# Working notes on an antibody against a bacterial sulfur carrier protein

The target was the sulfur carrier subunit of bacterial molybdopterin synthase, a small protein that delivers sulfur during molybdenum cofactor synthesis. The sequence used may be one domain of it.

Target sequence: MIVKLLVFGIFTDIFGANQVDFELPTPINVGQLKAFIAKKFPQTEALNFAIAVDETYADDDLIINENQIIALIPPVSGG

The site gathered several short stretches of that chain. Strand residues L6, F8, Q19, V20 and F22 lay beside a helix end and loop running from D13 to N18, with K40, F41, P42 and Q43 along another edge. It was a mixed surface: greasy patches around F8, F15, F22 and F41, an acid at D13, a base at K40, and polar groups at N18, Q19 and Q43.

The binder was an antibody Fv, numbered here sequentially along each chain. Its heavy chain covered D13 to F15, F22 and the K40 to F41 edge, while its light chain covered L6, F8 and the A17 to Q19 stretch.

Starting design, heavy chain then light chain: VH: QVQLQQSGSEMARPGASVKLPCKASGDSLTDIALHWVKQRHGHGPEWIGNINAGSGYTNYAEKFKNKVTLTVDRSSRTVYMHLSRLTSEDSAVYYCTRFIISEGKDYWGQGTSLTVSS VL: DILMTQTPLSLPVSLGDQASISCRSSQNLLDFEGNYELEWYLQRPGQSPKLLIYKASNRASGVPDRFSGSGSGTDFTLKISRVEAEDLGIYYCFQSFSIPLTFGGGTKLEIK

The predicted pose of the binder on its target:
């Protein structure tokens, strides 16, 4: 299954752009996506981020579908 | 502190394949995408693709998907660009580079000049 | 694919002149953090490209303040307030927003 990832900050350097097509196993939910990313890119385990699916924040139980837009959103600025 | 070492010149015949090395020195090969750029003499640069050396995750420009394969040998800290079915159109300088866009830094290898001729 | 269109193709100047180079992208380069993922590179003869400006307006380390970048959306400009001999070469805009990453066609800054 192919999805579009939108990434920011250090994730941009890890993935090589702000937007990438990313292949996922199927079926997968948001919680499993977080684990998949952490396994594939171990340095991301220390990074705190939320997931949005098609511009809506998603809980871990949400099932991800093909051609959806998944954003890895850092925490709100703690200035 | 990061250096990208490339071979200076490579020669090949049409129809052959080559592997172009990019060896990283310094402390952070594995966690940041490494990019490859083609520049033919008298032309502007073209982005070929990238690889994250830690994960093996790759992206390719469509035009290069059937020409280029990127691989990593983590033990030697070397990324390889494999070019297949060479033609004279593949004669170019090939750069490996690391864009650290979040920090506004870039690191470029010196480039490998590939010549494909009979 | 995001097309990057630069103008002019050639920009003849005298040393000390102000120079201005335009880049237009075929789509908006704004990320969710409010940054435009647009870079400017200078390539001198026989050298690799070197980063001048990142995120449309930030100078890379060691870049003189006579270089400034601006723009938003799809329209971006690089300005050189007083051209020096070391500034001659080919300037490329580059988008780091979306795969495939793409360069503009280049602008050659050269002496009149």
């Amino acid at each position: 299954m192919i999805v579009k990832l939108l990434v920011f900050g250090i994730f941009t350097d890890i993935f090589g752009a702000n937007q990438v097509d990313f292949e996922l196993p199927t079926p997968i939910n948001v919680g499993q996506l977080k684990a998949f990313i952490a396994k594939k890119f171990p340095q991301t385990e220390a990074l705190n981020f939320a997931i949005a699916v098609d511009e809506t924040y998603a809980d871990d139980d949400l099932i991800i579908n093909e051609n959806q837009i998944i954003a890895l959103i850092p925490p709100v600025s703690g200035g | 502190q990061v250096q990208l070492q490339q071979s200076g010149s490579e020669m090949a015949r049409p129809g052959a394949s080559v592997k172009l090395p990019c060896k990283a020195s310094g402390d952070s090969l594995t966690d940041i995408a490494l990019h490859w750029v083609k520049q033919r003499h008298g032309h502007g640069p073209e982005w070929i693709g990238n690889i994250n050396a830690g994960s093996g995750y790759t992206n390719y420009a469509e035009k290069f998907k059937n020409k280029v394969t990127l691989t990593v040998d983590r033990s030697s800290r070397t990324v390889y660009m494999h070019l297949s079915r060479l033609t004279s159109e593949d004669s170019a300088v090939y750069y490996c580079t690391r864009f650290i866009i979040s920090e506004g830094k870039d690191y470029w290898g010196q480039g490998t000049s590939l010549t494909v001729s009979s | 694919d995001i097309l990057m269109t630069q103008t002019p193709l050639s920009l003849p100047v005298s040393l000390g002149d102000q120079a201005s180079i335009s880049c237009r992208s075929s789509q908006n380069l704004l990320d969710f953090e409010g940054n435009y993922e647009l870079e400017w590179y200078l390539q001198r003869p026989g050298q690799s490209p070197k980063l001048l400006i990142y995120k449309a307006s930030n100078r890379a380390s060691g870049v003189p303040d006579r270089f400034s970048g601006s723009g938003s959306g799809t329209d971006f400009t690089l300005k050189i307030s007083r051209v020096e001999a070391e500034d001659l070469g080919i300037y490329y805009c580059f988008q780091s927003f979306s795969i495939p990453l793409t360069f503009g066609g280049g602008t050659k800054l050269e002496i009149k």

Every structure and every binding outcome below was computed by a model; nothing here was measured at the bench. Each step was compared with the working design, meaning the best one so far.

## 1. Heavy A53P with light F97L

Once heavy A53P and light F97L were in the sequence, affinity was predicted to be higher. Both changes were carried forward.

Heavy 53, in CDR-H2, had no steady contact with the target as alanine and gained none as proline. Light 97, in CDR-L3, sat against the target's N18 and Q19. Its backbone hydrogen bonds to the backbone of both residues survived the change, while the side chain's packing shrank from both residues to Q19 alone. The smaller leucine may simply have suited this polar edge better than phenylalanine, but the two changes came together and the contacts do not settle which one helped.

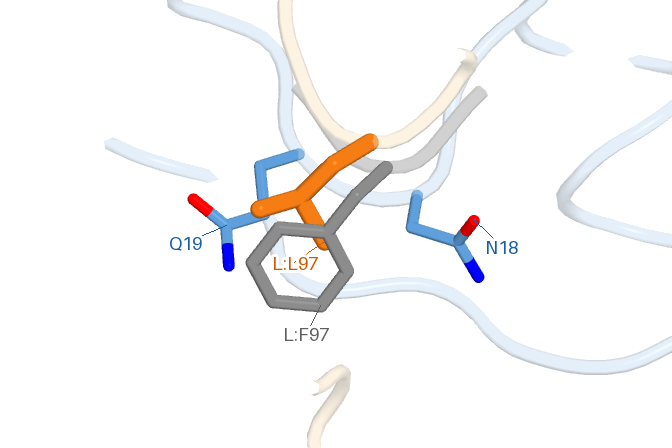
Close-up of light F97L, with the old side chain in gray, the new one in orange and the target's N18 and Q19 in blue. Here and below, any dashes link polar atoms that lie close in one sampled model; the description keeps to bonds found in a majority of the models.

## 2. Heavy S55F with light F32M

Seemingly, the variant with heavy S55F and light F32M had about the same modelled affinity as the working design, which therefore stayed as it was.

Heavy 55, in CDR-H2, lay over the target's K40 and F41. Phenylalanine kept those contacts and reached F22 and F36 as well. Light 32, in CDR-L1, rested on L6 and F8; methionine held both and added V7. Against these gains, heavy N52 and heavy Y57 both lost their packing on F41, and Y57 also let go of K40. One reading is that the bulky new ring displaced its neighbors from F41, so that contact was traded rather than added.

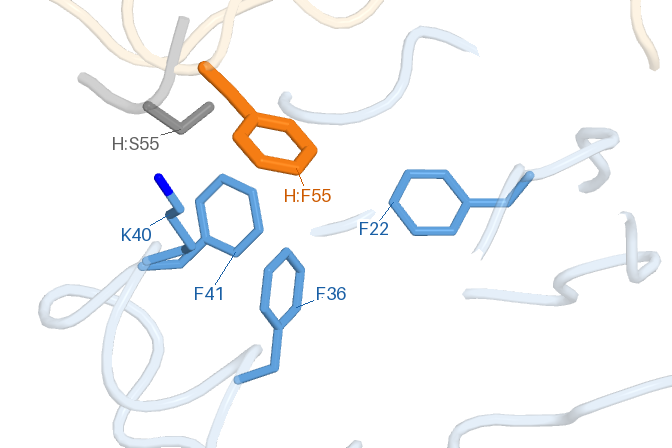
Close-up of heavy S55F, with the target's F22, F36, K40 and F41.

## 3. Heavy S55F

Quick pass on heavy S55F by itself: predicted to hurt binding badly. The change was dropped.

Serine had rested on the target's K40 and F41. With phenylalanine there and light F32 left in place, the model could no longer settle on a trustworthy arrangement of the complex, so there are no new contacts to interpret. The likeliest inference is that a large ring was hard to fit where a small side chain had been. Why the same change was tolerated alongside light F32M is not something the contacts explain.

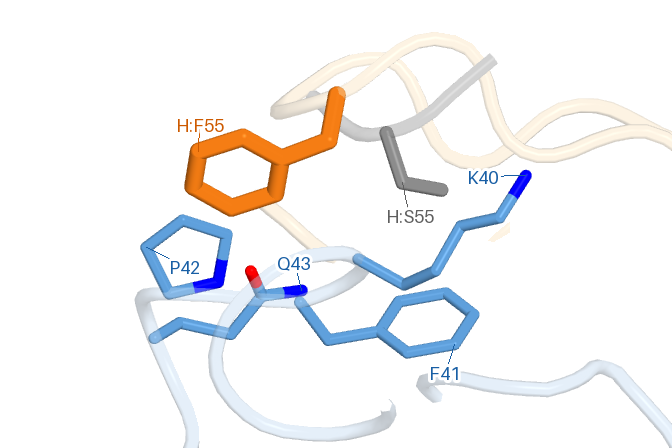
Close-up of heavy S55F, with the target's K40, F41, P42 and Q43.

## 4. Heavy Y57D

Once heavy Y57D was in the sequence, affinity was predicted to be lower, and the working design was kept.

Heavy Y57, in CDR-H2, spread over the target's F15, F22, K40 and F41. Aspartate kept only K40, now through a salt bridge, and lost all three phenylalanines. The charge pairing was sensible chemistry, yet it presumably could not repay the loss of an aromatic side chain from so greasy a patch.

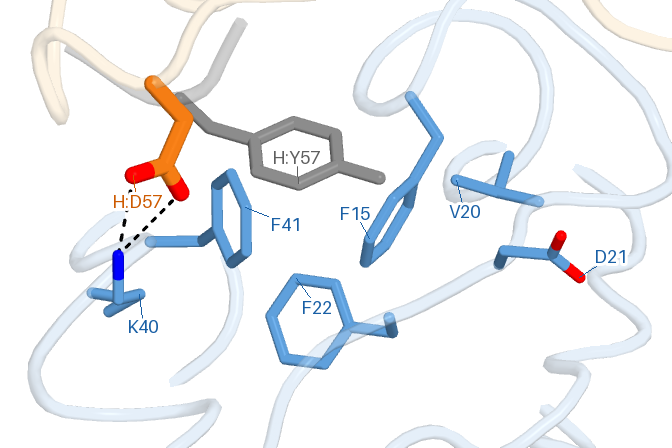
Close-up of heavy Y57D, with the target's F15, V20, D21, F22, K40 and F41.

## 5. Light L101I

Seemingly, the light L101I variant's affinity was lower than the working design's, as the model saw it. Leucine stayed.

Light 101, in CDR-L3, made only slight contact with the target's G16 and A17. Isoleucine, equally greasy but branched closer to the backbone, kept a light touch on G16 and lost A17. The difference in shape may have mattered, though such a small change in contact is thin evidence.

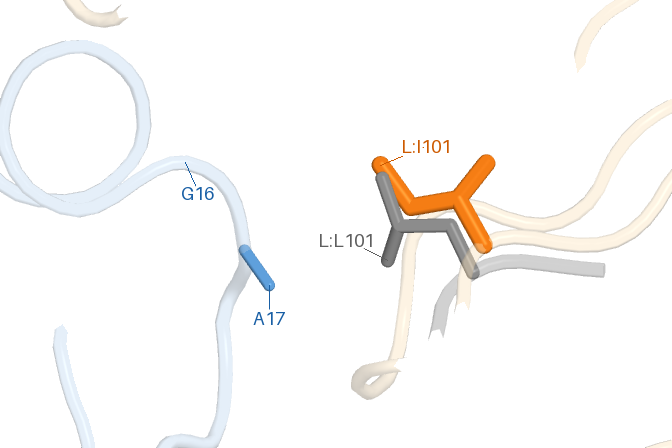
Close-up of light L101I, with the target's G16 and A17.

## 6. Heavy D31S and N59M with light E37S

Quick pass on heavy D31S, heavy N59M and light E37S together: predicted to hurt binding. None was kept.

Heavy 31, in CDR-H1, held its backbone hydrogen bond to the target's Q43 and, as serine, also packed on it. Heavy 59, in CDR-H2, went from grazing F15 to packing on F15 and V20 as methionine. Light 37, in CDR-L1, exchanged packing on N18 for a hydrogen bond to it. Elsewhere, heavy S55 lost F41 and heavy Y57 lost F15, although heavy N50 and S55 gained hydrogen bonds to the target's backbone. The weakened hold on the two phenylalanines may have outweighed the gains, but no single change can be blamed.

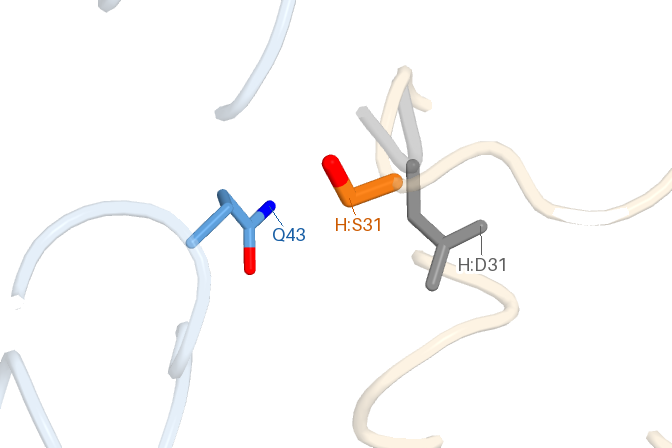
Close-up of heavy D31S, with the target's Q43.

## 7. Heavy N52D

Once heavy N52D was in the sequence, affinity was predicted to be higher, so aspartate became part of the working design.

Heavy 52, in CDR-H2, had used its asparagine side chain to hydrogen-bond the backbone of the target's I14, and had packed on F41. Aspartate packed on I14 instead and formed a hydrogen bond to Q43. Nearby, heavy N50 picked up a hydrogen bond to the backbone of F15, and light I99 paired backbone to backbone with Q19. There were costs too: heavy I101 and S102 both lost their hydrogen bonds to D13. The new polar partner at Q43 is a plausible source of the gain, since aspartate pairs well with an amide side chain.

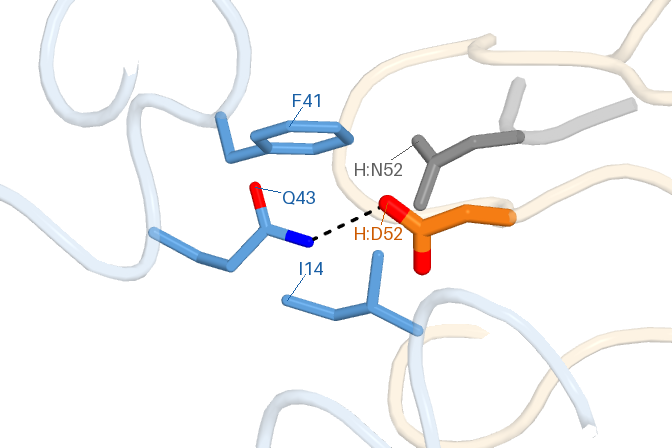
Close-up of heavy N52D, with the target's I14, F41 and Q43.

## 8. Heavy I101K

Seemingly, the heavy I101K variant's computed affinity was about the same as the working design's, and isoleucine was retained.

Heavy 101, in CDR-H3, had no steady contact at this stage. Lysine packed on the target's T12 and A17 and hydrogen-bonded N18, while light F32 lost its contact with the target's E55. A long, flexible side chain may pay for such contacts by giving up its freedom to move, which would leave little net gain.

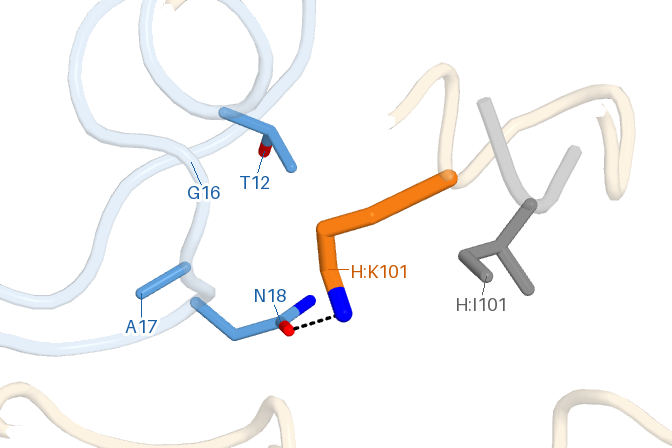
Close-up of heavy I101K, with the target's T12, G16, A17 and N18.

## 9. Light F32W

Quick pass on light F32W: predicted to be neutral for binding. Phenylalanine remained in the working design.

Light F32 had packed on the target's L6, F8 and E55. Tryptophan kept the two greasy residues and lost E55. One large aromatic had replaced another over the same greasy pair, which fits the lack of any clear shift.

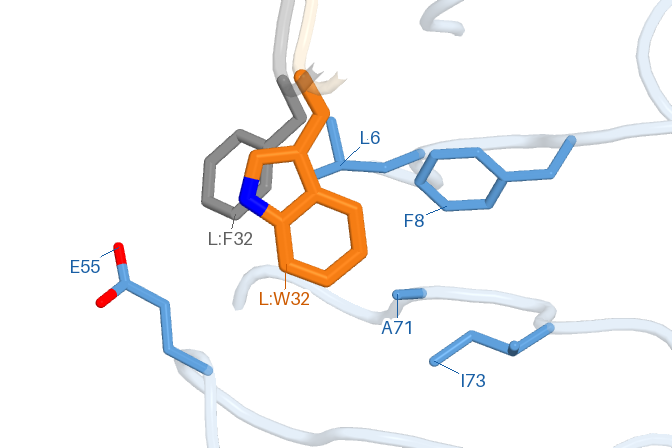
Close-up of light F32W, with the target's L6, F8, E55, A71 and I73.

## 10. Heavy N50Y

Once heavy N50Y was in the sequence, affinity was predicted to be far lower, and the change was rejected.

Heavy N50, in CDR-H2, had used its side chain to hydrogen-bond the backbone of the target's F15. With tyrosine, the model gave no complex it could stand behind, so the new contacts are unknown. Tyrosine is much larger than asparagine, and crowding is the natural suspicion.

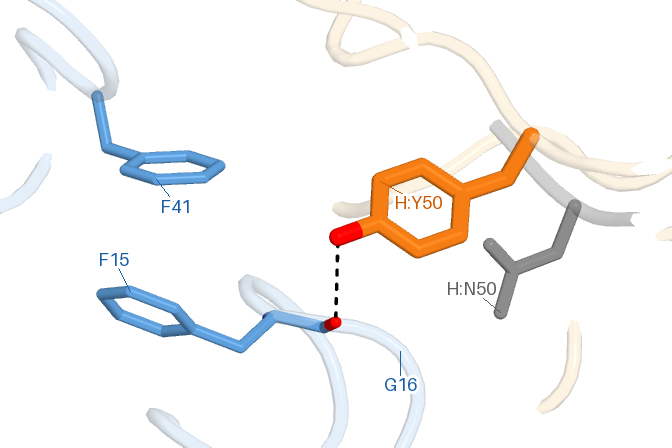
Close-up of heavy N50Y, with the target's F15, G16 and F41.

## 11. Heavy Y57F with light S96T

Seemingly, the variant with heavy Y57F and light S96T had a lower expected affinity than the working design. Neither change was kept.

Heavy F57 still covered the target's F15, F22, K40 and F41, just as tyrosine had. Light 96, in CDR-L3, went from brushing A17 and N18 to brushing G16 as well. The contacts therefore give no reason for the loss. Phenylalanine lacks tyrosine's hydroxyl, which may have counted, but light S96T could equally have contributed.

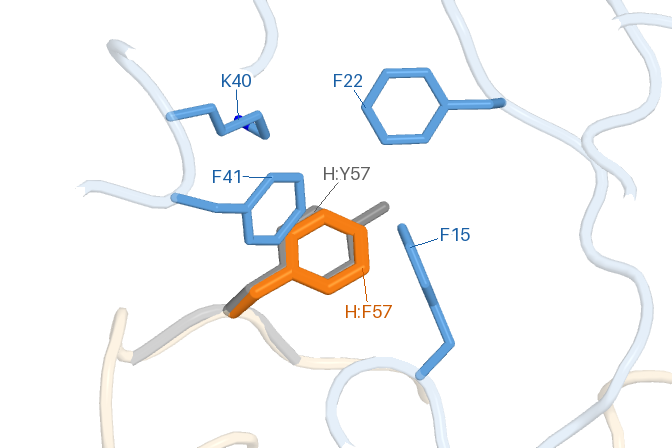
Close-up of heavy Y57F, with the target's F15, F22, K40 and F41.

## 12. Heavy I32V and D52N with light L97F

Quick pass on heavy I32V, heavy D52N and light L97F together: predicted to hurt binding severely. The working design was unchanged.

Two of these restored starting residues. Heavy N52 returned to the backbone of the target's I14 and to F41, giving up Q43, and light F97 packed on N18 again as well as Q19. The third, heavy I32V in CDR-H1, trimmed a greasy side chain that still packed on D13. Heavy N50 also lost its hydrogen bond to F15. Losing the polar links to Q43 and F15 may have contributed, though the three changes cannot be separated.

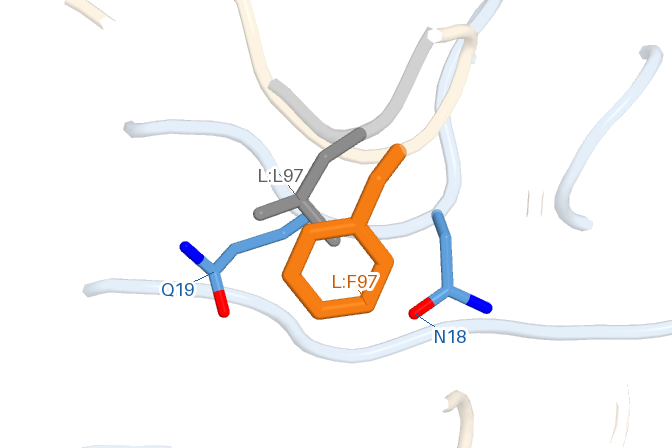
Close-up of light L97F, with the target's N18 and Q19.

## 13. Heavy I101K with heavy S102T

Once heavy I101K and heavy S102T were both in the sequence, affinity was predicted to be about unchanged, and neither was adopted.

Both residues, neighbors in CDR-H3, had lacked steady contacts. Lysine now packed on the target's T12, G16 and A17, hydrogen-bonded N18, and made a backbone hydrogen bond to D13. Threonine packed on G9 and D13 and hydrogen-bonded D13 through both backbone and side chain. So many new contacts without a predicted gain suggest a hidden cost, which the contacts do not reveal.

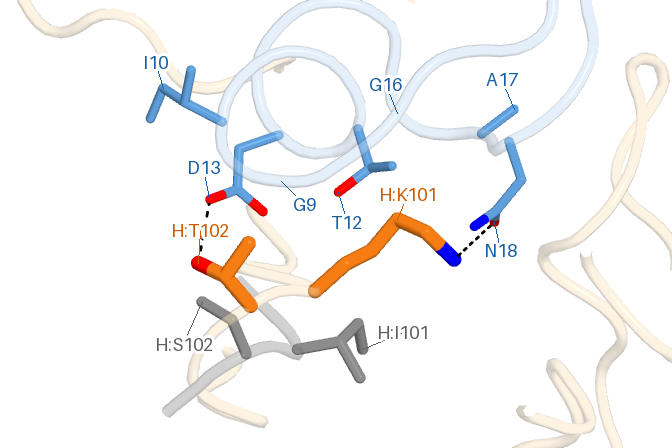
Close-up of heavy I101K and heavy S102T, with the old binder laid onto the new pose and the target's G9, I10, T12, D13, G16, A17 and N18.

## 14. Heavy I32V with light E37Q and S96V

Seemingly, the variant with heavy I32V, light E37Q and light S96V had a far lower modelled affinity than the working design, which stood.

Heavy V32 still packed on the target's D13. Light Q37 kept its packing on N18 and added a hydrogen bond, and light V96 brushed A17 and N18 as serine had. Heavy D52 moved its packing from I14 to F41. Nothing here accounts for so large a drop. Valine is slightly smaller than isoleucine, so lost filling at heavy 32 is possible, but the other two changes remain equally open to suspicion.

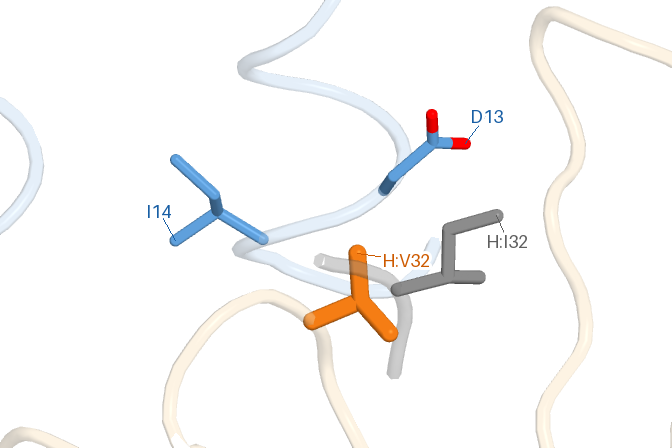
Close-up of heavy I32V, with the target's D13 and I14.

## 15. Heavy D52G with light L97P

Quick pass on heavy D52G and light L97P: predicted to hurt binding severely. Both were dropped.

Glycine at heavy 52 had no side chain with which to hold the target's I14 or Q43, and it made no steady contact. Proline at light 97 packed on T12, A17 and N18 but kept only the backbone hydrogen bond to N18, losing the one to Q19. The whole binder shifted on the target, and heavy H35, N50 and Y57 lost contacts with G16 or F15. Losing anchors on both chains at once may explain the shift, without showing which loss mattered more.

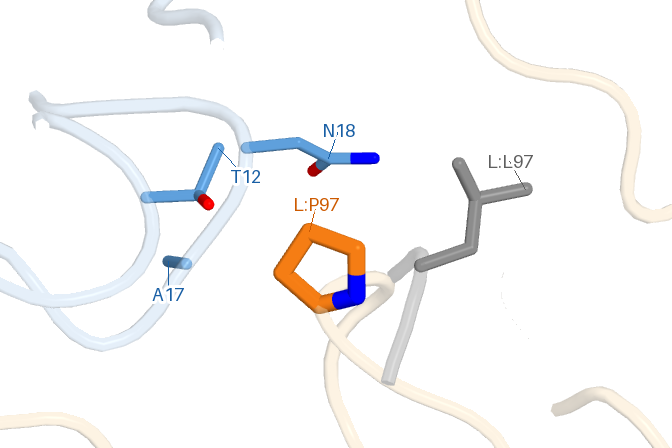
Close-up of light L97P, with the old binder laid onto the new pose and the target's T12, A17 and N18.

## 16. Heavy S102T with light D31S and F32E

Once heavy S102T, light D31S and light F32E were in the sequence, affinity was predicted to be higher. All three entered the working design.

Heavy T102 made no steady contact, as with serine before it. Light 31, in CDR-L1, merely grazed the target's N18 before and after. Light E32 still packed on L6 and F8 but lost E55. The contacts do not explain the gain, and a charged residue over a greasy pair is not an obvious improvement. The credit belongs to the set.

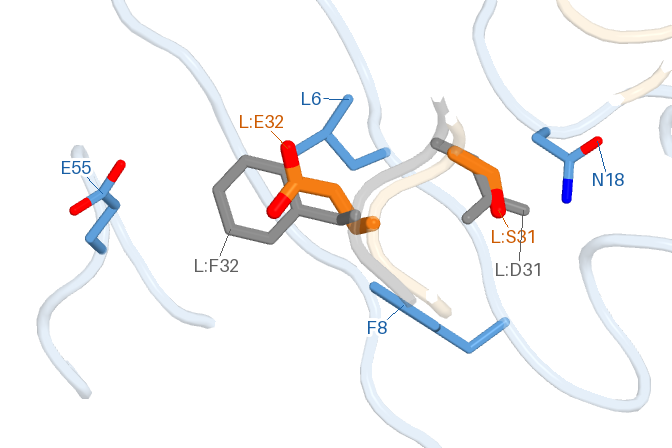
Close-up of light F32E and light D31S, with the target's L6, F8, N18 and E55.

## 17. Heavy I101K

Seemingly, the heavy I101K variant's predicted affinity was again about the same as the working design's, this time with heavy T102 already present. Isoleucine was kept.

Lysine packed on the target's T12, G16 and A17, hydrogen-bonded N18, and made a backbone hydrogen bond to D13. Heavy T102 joined in, packing on G9 and hydrogen-bonding D13. As before, extra polar contacts in CDR-H3 brought no predicted benefit, perhaps because ordering this loop and stripping water from a lysine cost as much as they returned.

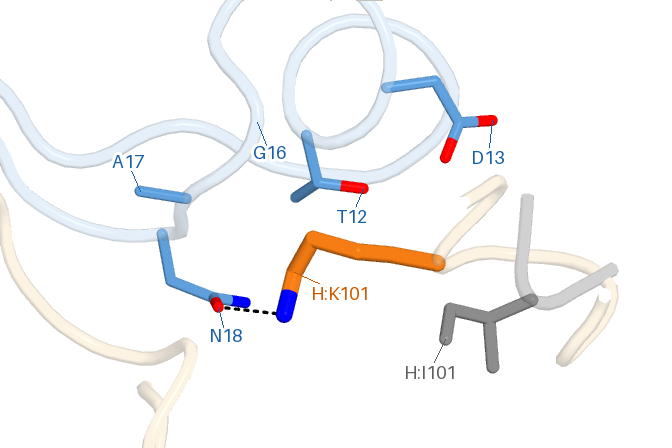
Close-up of heavy I101K, with the old binder laid onto the new pose and the target's T12, D13, G16, A17 and N18.

## The best design

The working design after step 16 was the overall best, with a predicted affinity far above the start. It carried heavy N52D, A53P and S102T, and light D31S, F32E and F97L.

Final design, heavy chain then light chain: VH: QVQLQQSGSEMARPGASVKLPCKASGDSLTDIALHWVKQRHGHGPEWIGNIDPGSGYTNYAEKFKNKVTLTVDRSSRTVYMHLSRLTSEDSAVYYCTRFIITEGKDYWGQGTSLTVSS VL: DILMTQTPLSLPVSLGDQASISCRSSQNLLSEEGNYELEWYLQRPGQSPKLLIYKASNRASGVPDRFSGSGSGTDFTLKISRVEAEDLGIYYCFQSLSIPLTFGGGTKLEIK

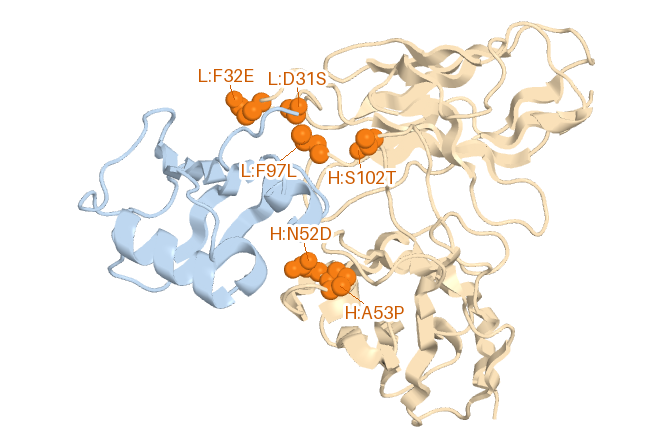
The whole final complex, with the target in pale blue, the binder in pale orange, and the side chains that differ from the start as orange spheres.

## What this target wants from a binder

The predictions favor a heavy chain that covers the greasy patch at F15, F22 and F41 with an aromatic side chain at position 57. Tyrosine was best there: aspartate lost the patch, and phenylalanine scored lower, though only alongside another change. At heavy 52 they favor aspartate, which reaches I14 and Q43. Asparagine was the weaker choice in a direct comparison, and glycine fared badly in a pair. Heavy 50 should stay a compact polar residue able to bond the backbone of F15, and tyrosine should be avoided. Heavy 55 is safest small, since phenylalanine was harmful alone and merely tolerated beside light F32M. Isoleucine at heavy 32 is worth keeping, as both sets containing valine fell sharply, though neither isolates it.

On the light chain, the backbone pairing of position 97 with N18 and Q19 looks worth protecting. Leucine is favored there, with proline and phenylalanine doubtful because they were only tried in company. Leucine at light 101 is preferred over isoleucine. Light 32 is forgiving: tryptophan was neutral, methionine was neutral in a pair, and glutamate arrived with a group that helped.

Finally, more contacts did not reliably mean stronger predicted binding. Lysine at heavy 101 added several each time and never moved the outcome, so on this target the predictions reward keeping the central anchors over decorating CDR-H3.